An arginine on one helix of the Bacilli competence protein ComFB lies where the two chains of a designed antibody Fv meet, with aromatic side chains from both gathered around it. Beside it runs a largely helical surface, nonpolar in the middle and charged at the edges.

ComFB sequence: MLTNVMENVARRALQNLIERGYDGCTCERCQNDILAIALNHLPPQYSASPAGEVYIKAKMLEDQAAVDVMQELARAMEIVREHKRHA

Starting Fv: VH: QITLKESGPTLVKPTQTLTLTCTFSGFSVSSSGLQVSWIRQPPGKALEWLALILALDMTFNNPSLKSRLTVTKDTSKNQVVLTMTNMDPVDTATYYCARQNPFFVFLYWGQGTLVTVSS VL: DIQMTQSPSSLSTSVGDRVTITCRASQGISDELAWYQQKPGKAPKLLIYEASSLRSGVASRFSGSGSGTDFTFTISSLQPEDVATYFCQQDYGGLWTFGQGTKLEIK

Predicted complex (target, then binder):
């Protein structure tokens, strides 16, 4: 199965930050807006195998690029908080 | 080559405000990708997460301590700063700063600094 | 909050022995658990993340298993340099919470 590991990492990270008390809207539409904004600024990390996913995650654990995920999520969360598409 | 070092007072009196700094080498707090937490360990007890600072000064505090904690960054000194008000003897602990990643594990830790709160 | 309970609180055993430490979460946390080693006077060191994934550079005698609420950390053959306190950390939700630690000593 073809999988973008970056998308999976970003989804888990967003969920964790929401549970930390992110004070913006957490509806499905807003979460998808946050993920779209963040992922469009992050390089995809595709894998076609479970072993490839493990390799990519191990590399991301140590890599500065993994920390860029949090920057892009924080940026996206702030954008969506200020410009949410529903009231 | 990323290193973190905590610094600040080792002895604080009850009711005083504690200020601790975490100084980085091999990493800039003004760069993208800031994700740093403060964590403490009372003697003989479990570690306790205190606060997180992300990029754009987005911060998250442990709710049991929320009103007492402030985390900021000082780009001129390449530091993250923890301020904790109204210290009490139960706050005696070793305080660590640690850099997290999107998996929310703590990869790079400072050496820790023991802060004792007593008269 | 998700409480993490470790067992045993301390353990004294011999070089070469198999060591098993358990961590129980107060609610299901999927595989969102890490194991750390903390030597006296030193900062913690990450050994295992996502319950069973070994961090690069960590000796293969260390392993982790489990999911849901019950997790196990194992040292297959204890070495003298493994004297330390070991603790788990959940990263599933709420506060990031830690087990109280297991102090490992050699007889």
């Amino acid at each position: 199965m073809l999988t973008n590991v970056m998308e999976n990492v970003a989804r888990r990270a967003l969920q964790n930050l929401i549970e930390r008390g992110y004070d913006g809207c957490t509806c499905e539409r807003c979460q998808n807006d946050i993920l779209a904004i963040a992922l469009n600024h992050l390089p995809p990390q595709y894998s076609a195998s479970p072993a490839g996913e493990v390799y990519i995650k191990a590399k991301m654990l140590e890599d500065q690029a993994a920390v860029d995920v949090m920057q892009e999520l924080a940026r996206a969360m702030e954008i969506v908080r200020e410009h949410k598409r529903h009231a | 080559q990323i290193t973190l070092k905590e610094s600040g007072p080792t002895l604080v009196k009850p009711t005083q405000t504690l200020t601790l700094t975490c100084t980085f080498s091999g990493f800039s707090v003004s760069s993208s990708g800031l994700q740093v937490s403060w964590i403490r360990q009372p003697p003989g007890k479990a570690l306790e997460w205190l606060a997180l600072i992300l990029a754009l000064d987005m911060t998250f505090n442990n709710p049991s301590l929320k009103s007492r904690l402030t985390v900021t960054k000082d780009t001129s000194k390449n530091q993250v700063v923890l301020t904790m008000t109204n210290m009490d003897p139960v706050d005696t602990a070793t305080y660590y700063c640690a850099r997290q990643n999107p998996f929310f594990v703590f990869l790079y830790w400072g050496q820790g600094t023991l802060v004792t709160v007593s008269s | 909050d998700i409480q993490m309970t470790q067992s045993p609180s301390s353990l004294s055993t011999s070089v070469g022995d198999r060591v098993t430490i358990t961590c129980r979460a107060s609610q299901g946390i999927s595989d969102e658990l890490a194991w750390y080693q903390q030597k006296p006077g030193k900062a913690p060191k990450l050994l295992i993340y996502e319950a069973s994934s070994l961090r690069s550079g960590v000796a293969s005698r260390f392993s982790g298993s489990g999911s849901g609420t019950d997790f196990t950390f194992t040292i297959s053959s204890l070495q003298p340099e493994d004297v330390a306190t070991y603790f788990c950390q959940q990263d599933y939700g709420g506060l990031w919470t830690f087990g109280q630690g297991t102090k490992l000593e050699i007889k």

The structures and the effect of every change are computed predictions, not measurements. Antibody residues carry the prefix H: (heavy) or L: (light), and target residues have none. Numbering is sequential along each chain and follows no antibody scheme. Each step modifies the baseline, the best design so far, and is judged against it.

## Step 1: H:Ser32

The first change is glycine in place of H:Ser32, a CDR-H1 residue that hydrogen-bonds to Asp68 and Gln71 and rests against the latter. Predicted affinity is essentially unchanged, and the baseline stays. Glycine only grazes Gln71, which suggests that the serine's bonds add little, perhaps because water can replace them.

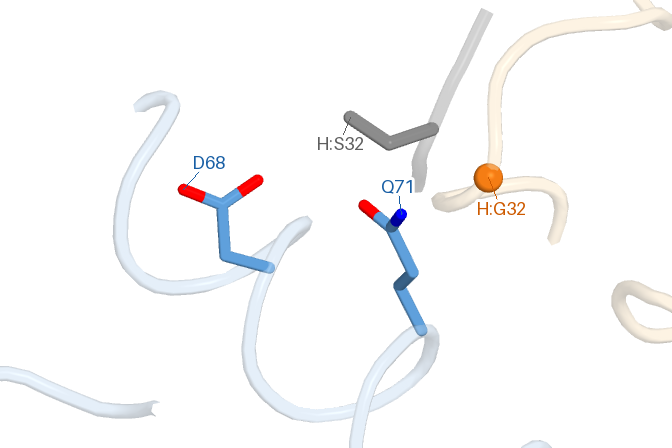
Glycine in place of H:Ser32 near Asp68 and Gln71, with the old side chain gray, the new residue orange and the target's residues blue. Here and below, any dashes link polar atoms that lie close in one sampled model; some don't hold up in repeat predictions, and the text doesn't count them.

## Step 2: H:Phe60

In CDR-H2, methionine goes in place of H:Phe60, whose ring lies across Leu17, Arg20, Gly21 and Tyr22. This is expected to reduce affinity, so it is dropped. Methionine reaches only Leu17 and Arg20, and the backbone of L:Asp91 loses its hydrogen bond to Asn16. A slender, flexible chain probably covers this patch less well than a ring.

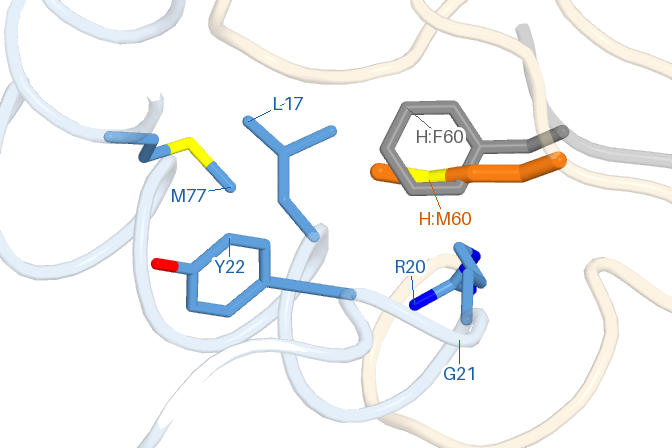
Methionine in place of H:Phe60, with Leu17, Arg20, Gly21, Tyr22 and Met77.

## Step 3: H:Gly33 and H:Phe104

This step pairs alanine in place of H:Gly33, which brushes Val67 and Gln71, with leucine in place of H:Phe104, a CDR-H3 residue set against Ala13, Asn16, Leu17 and Met70. The modelled interface deteriorates sharply, and neither is kept. Alanine makes only glancing contacts, leucine misses Ala13 and Leu17, and packing shifts elsewhere. Losing the ring is a plausible cause, though the effects cannot be separated.

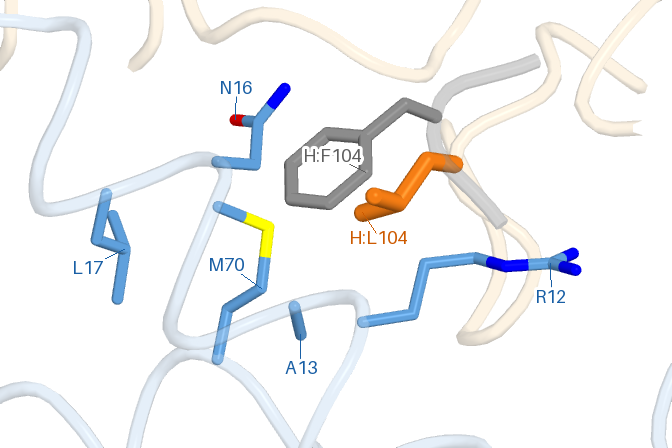
Leucine in place of H:Phe104, with Arg12, Ala13, Asn16, Leu17 and Met70.

## Step 4: H:Gly33 and H:Phe60

Next come valine in place of H:Gly33, near Val67 and Gln71, and tyrosine in place of H:Phe60, the ring over Leu17 and Arg20 through Tyr22. A large predicted loss leaves the baseline as it is. Valine settles against Val67 and tyrosine retains the ring's partners, so the contacts do not explain the result, and neither change can be blamed alone.

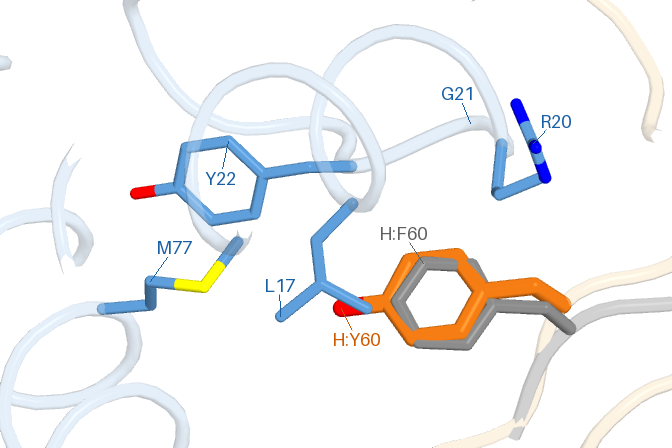
Tyrosine in place of H:Phe60, with Leu17, Arg20, Gly21, Tyr22 and Met77.

## Step 5: H:Phe60

Serine is tried in place of H:Phe60, which spans Leu17, Arg20, Gly21 and Tyr22. It is predicted to be very damaging, and phenylalanine stays. Serine hydrogen-bonds to Arg20 but gives up the packing, while H:Leu54, H:Leu56 and H:Phe104 also lose contacts. A polar bond seems poor compensation for buried nonpolar surface.

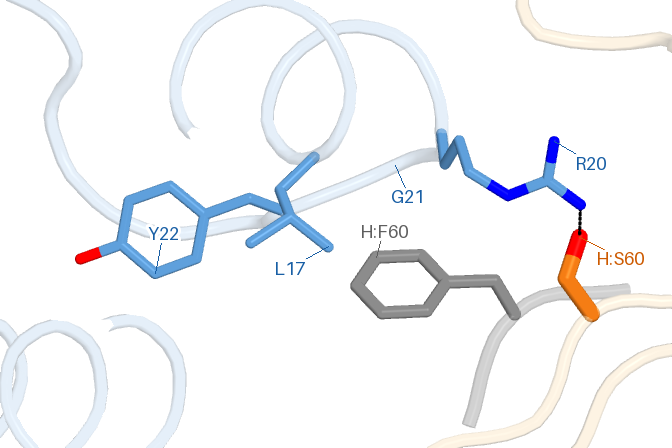
Serine in place of H:Phe60, with Leu17, Arg20, Gly21 and Tyr22.

## Step 6: H:Phe103

CDR-H3 receives asparagine in place of H:Phe103, which nestles among Val9, Lys57, Met60 and Leu61. The change is expected to hurt and is set aside. Asparagine makes only faint contact with Val9. Its short amide is probably a poor match for a surface of nonpolar side chains and lysine's hydrocarbon stem.

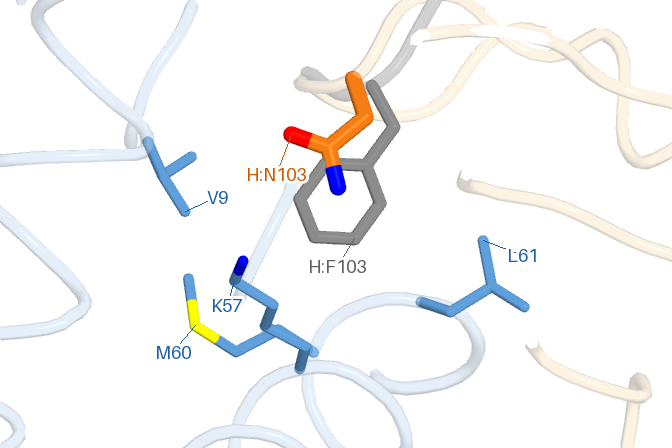
Asparagine in place of H:Phe103, with Val9, Lys57, Met60 and Leu61.

## Step 7: L:Arg55

In CDR-L2, glutamate goes in place of L:Arg55, the salt-bridge partner of Glu62. The predicted loss is large, so arginine remains. The complex is too uncertain for its new contacts to be read. A reasonable inference is that reversing the charge turns attraction to Glu62 into repulsion.

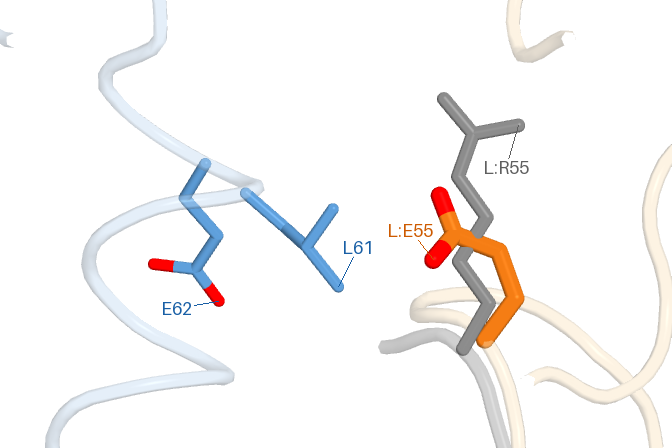
Glutamate in place of L:Arg55, with Leu61 and Glu62.

## Step 8: H:Phe103

Aspartate now stands in place of H:Phe103, the ring against Val9, Lys57, Met60 and Leu61. This is expected to reduce affinity greatly and is not kept. No reliable binding geometry emerges. Aspartate resembles asparagine in size, so its heavier penalty may reflect the cost of stripping water from a charge, even with Lys57 nearby.

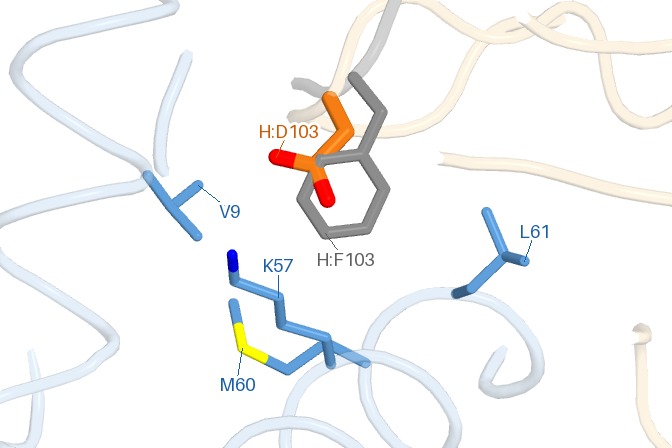
Aspartate in place of H:Phe103, with Val9, Lys57, Met60 and Leu61.

## Step 9: L:Gly94

CDR-L3 takes tryptophan in place of L:Gly94, whose backbone hydrogen-bonds to Glu19 and Arg20. The modelled interface deteriorates markedly, and glycine stays. Tryptophan leans on both residues but keeps only the bond to Arg20. Although L:Gly93 gains a backbone bond to Asn16, H:Leu54, H:Met58 and H:Phe60 all lose contacts, suggesting that the added bulk unseats CDR-H2.

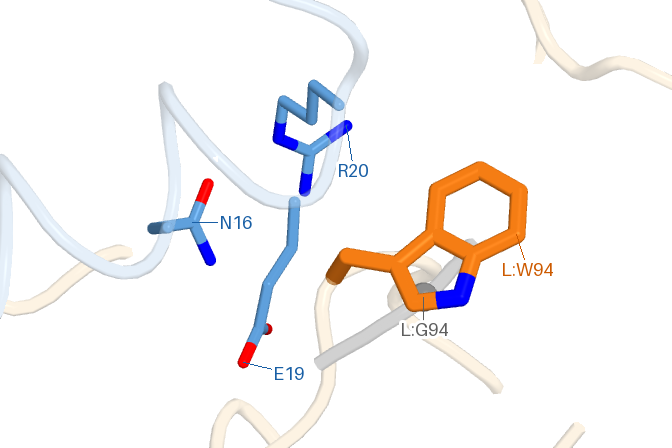
Tryptophan in place of L:Gly94, with Asn16, Glu19 and Arg20.

## Step 10: H:Leu52 and L:Glu50

Tryptophan in place of H:Leu52, which just reaches Leu17, accompanies histidine in place of L:Glu50, which forms salt bridges with Arg12 and Lys57. The pair is predicted to be damaging and is discarded. Tryptophan presses against Leu17, Arg20 and Met70, but H:Met58, H:Phe60 and H:Pro102 lose contacts, and histidine merely skims Lys57. Crowding, the missing salt bridges or both could be responsible.

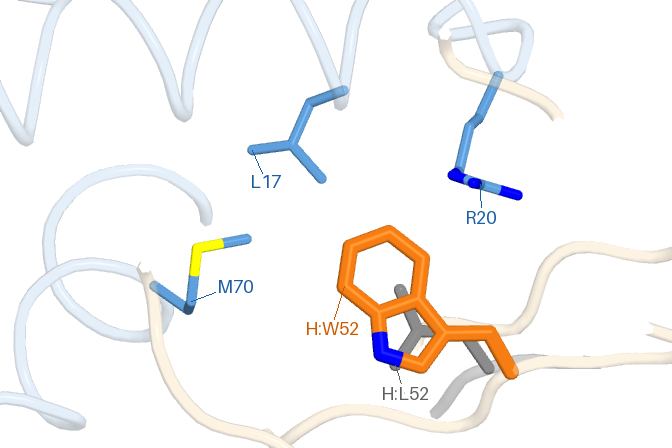
Tryptophan in place of H:Leu52, with Leu17, Arg20 and Met70.

## Step 11: H:Pro102

Glycine goes in place of H:Pro102, which sits against Ala66, Val69 and Met70 from within CDR-H3. The result is a predicted loss, and the baseline holds. Glycine has only light contact with Val9 and Met70. Removing the side chain likely leaves a gap and loosens the loop.

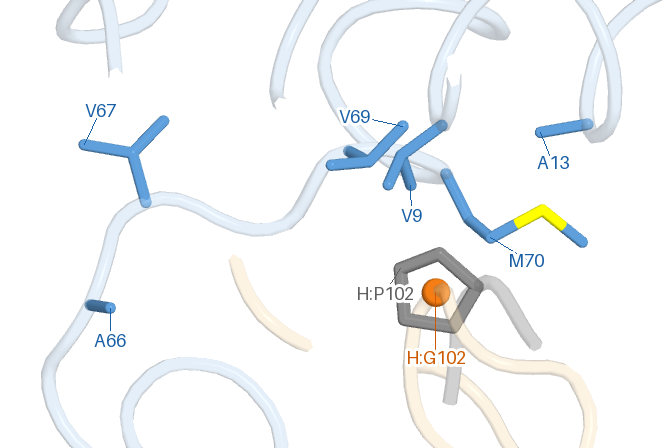
Glycine in place of H:Pro102, with target residues including Ala66, Val69 and Met70.

## Step 12: H:Pro102

Alanine goes in place of H:Pro102, again opposite Ala66, Val69 and Met70. It is expected to enhance affinity and enters the baseline. Alanine preserves that packing and adds a main-chain hydrogen bond to the backbone of Ala66, a residue that H:Asn101 and H:Phe103 now also contact. Proline has no backbone NH to donate, and glycine has no side chain to pack. Alanine probably benefits from having both.

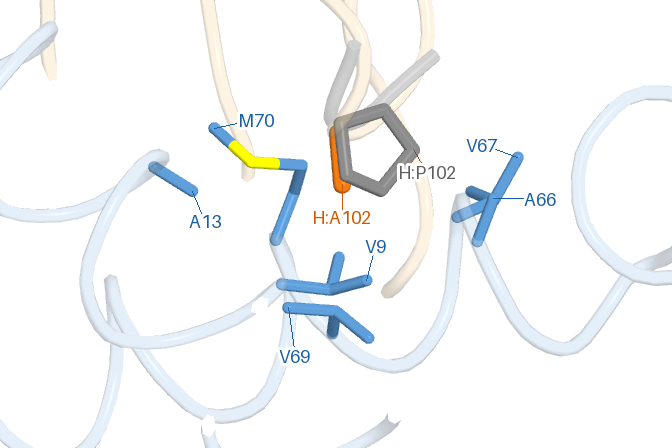
Alanine in place of H:Pro102, with target residues including Ala66, Val69 and Met70.

## Step 13: H:Asn101

Next door, glutamine is put in place of H:Asn101, which hydrogen-bonds to the Leu61 backbone and touches Ala66. This is expected to hurt badly, so asparagine is retained. Glutamine keeps the Leu61 bond and lies against Leu61 and Gln64, but the bond between H:Ala102 and Ala66 disappears, along with contacts from H:Gly33 and H:Arg99. One extra methylene may be enough to displace the loop.

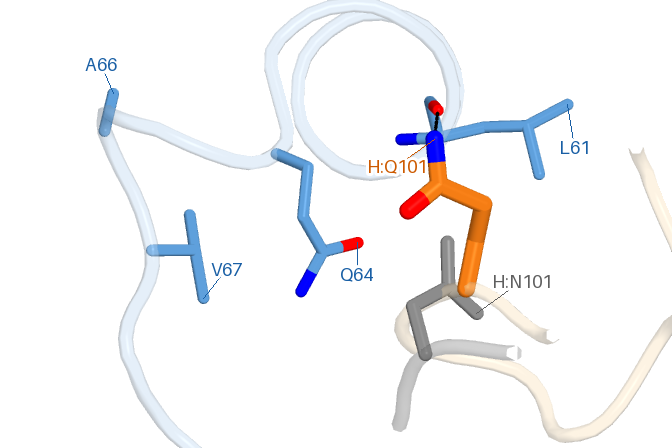
Glutamine in place of H:Asn101, with Leu61, Gln64, Ala66 and Val67.

## Step 14: L:Trp96

In CDR-L3, serine comes in place of L:Trp96, which hydrogen-bonds to Asn16 and lies against Asn16 and Arg20. The modelled interface improves, and serine joins the baseline. It scarcely reaches Arg20, but H:Leu52 and H:Phe104 now pack against that arginine. L:Glu50 gains a salt bridge to Arg12, while H:Gly33 loses a backbone bond to Gln71. Removing the indole may let its neighbours fit more closely, so even a well-connected residue can be worth replacing.

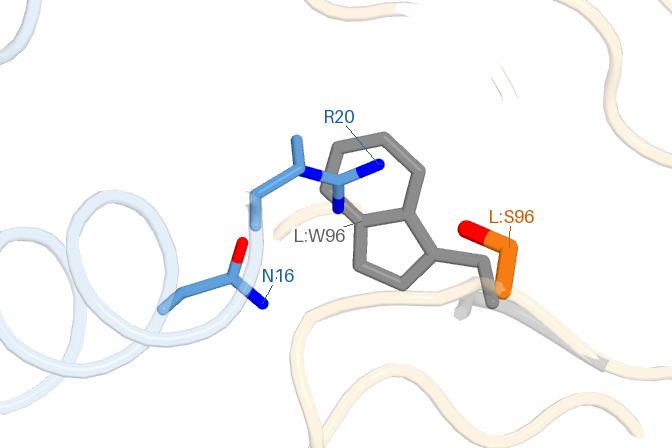
Serine in place of L:Trp96, with Asn16 and Arg20.

## Step 15: H:Gly33 and L:Gly93

Isoleucine in place of H:Gly33 is combined with arginine in place of L:Gly93; the glycines lightly touch Val67 and Glu19, respectively. Together they are predicted to be advantageous, and both are carried forward. Isoleucine now rests on Val67 and arginine on Glu19, without a modelled salt bridge. Hydrogen bonds appear from H:Gln35 to the Gln71 backbone, H:Arg99 to Gln64 and L:Ser96 to Arg20. Filling spare space may explain the gain, but neither change can claim it alone.

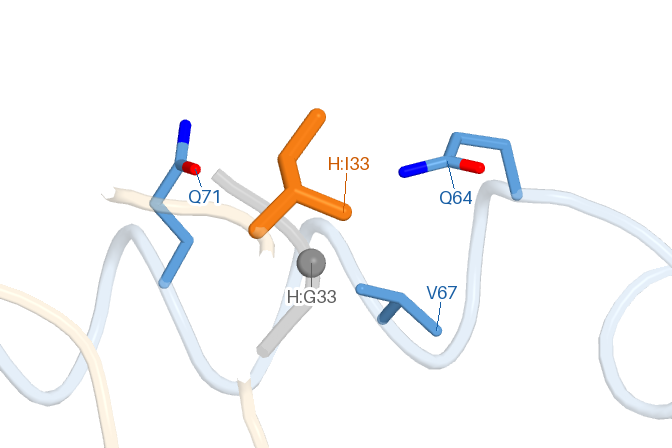
Isoleucine in place of H:Gly33, with Gln64, Val67 and Gln71.

## Step 16: H:Asn101 and H:Ala102

Tyrosine goes in place of H:Asn101, which contacts Ala66, and methionine in place of H:Ala102, which bonds to the Ala66 backbone and fits against Ala66, Val69 and Met70. A steep predicted loss follows, and neither is adopted. Tyrosine only grazes Leu61 and Asp63, while methionine meets Val9, Met60 and Val69. The Ala66 bond is gone, as are the hydrogen bonds of H:Gln35. Together, the larger residues probably prevent the loop from seating closely.

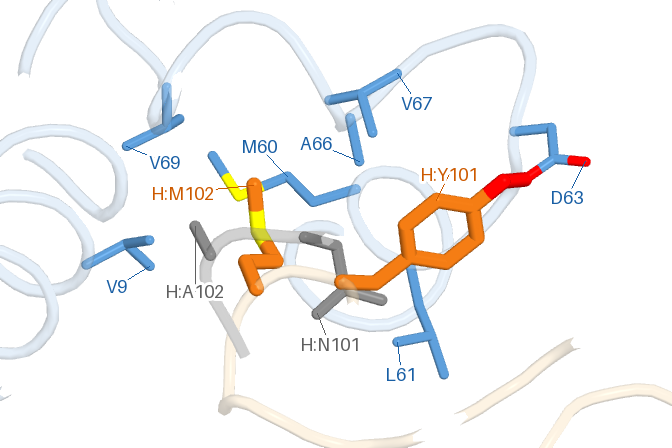
Tyrosine in place of H:Asn101 and methionine in place of H:Ala102, with target residues including Val9, Met60, Leu61, Asp63, Ala66 and Val69.

## What the predictions favor

The best design is the baseline from step 15, with isoleucine in place of H:Gly33, alanine in place of H:Pro102, arginine in place of L:Gly93 and serine in place of L:Trp96. Its interface is modelled with confidence and is predicted to be far better than the starting one.

Final Fv: VH: QITLKESGPTLVKPTQTLTLTCTFSGFSVSSSILQVSWIRQPPGKALEWLALILALDMTFNNPSLKSRLTVTKDTSKNQVVLTMTNMDPVDTATYYCARQNAFFVFLYWGQGTLVTVSS VL: DIQMTQSPSSLSTSVGDRVTITCRASQGISDELAWYQQKPGKAPKLLIYEASSLRSGVASRFSGSGSGTDFTFTISSLQPEDVATYFCQQDYRGLSTFGQGTKLEIK

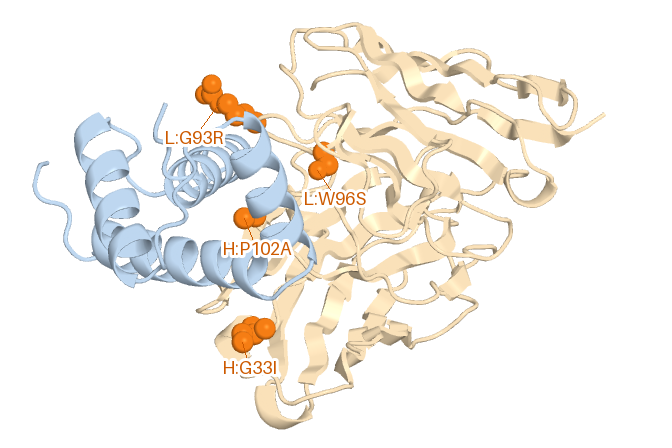
The whole final complex, with ComFB pale blue, the Fv pale orange and the side chains that differ from the start as orange spheres.

Against ComFB, the predictions favor phenylalanines on the nonpolar patches: H:Phe60 over Leu17 and Arg20 through Tyr22, and H:Phe103 among Val9, Lys57, Met60 and Leu61. H:Phe104 probably plays a similar part near Leu17 and Met70, though it is never changed alone. At the edge, they favor a positive L:Arg55 opposite Glu62 and, less certainly, an acidic L:Glu50 beside Lys57.

Small residues are favored where the fit appears tight: H:Ala102 with its backbone bond to Ala66, the short H:Asn101 beside it, and L:Gly94 and L:Ser96 around Arg20. Extra bulk is favored at H:Ile33 and L:Arg93, on evidence that applies only to the pair. The predictions argue against small polar substitutes for H:Phe60 or H:Phe103, a negative charge facing Glu62, and larger side chains at H:101 or L:94, even when these offer new contacts of their own.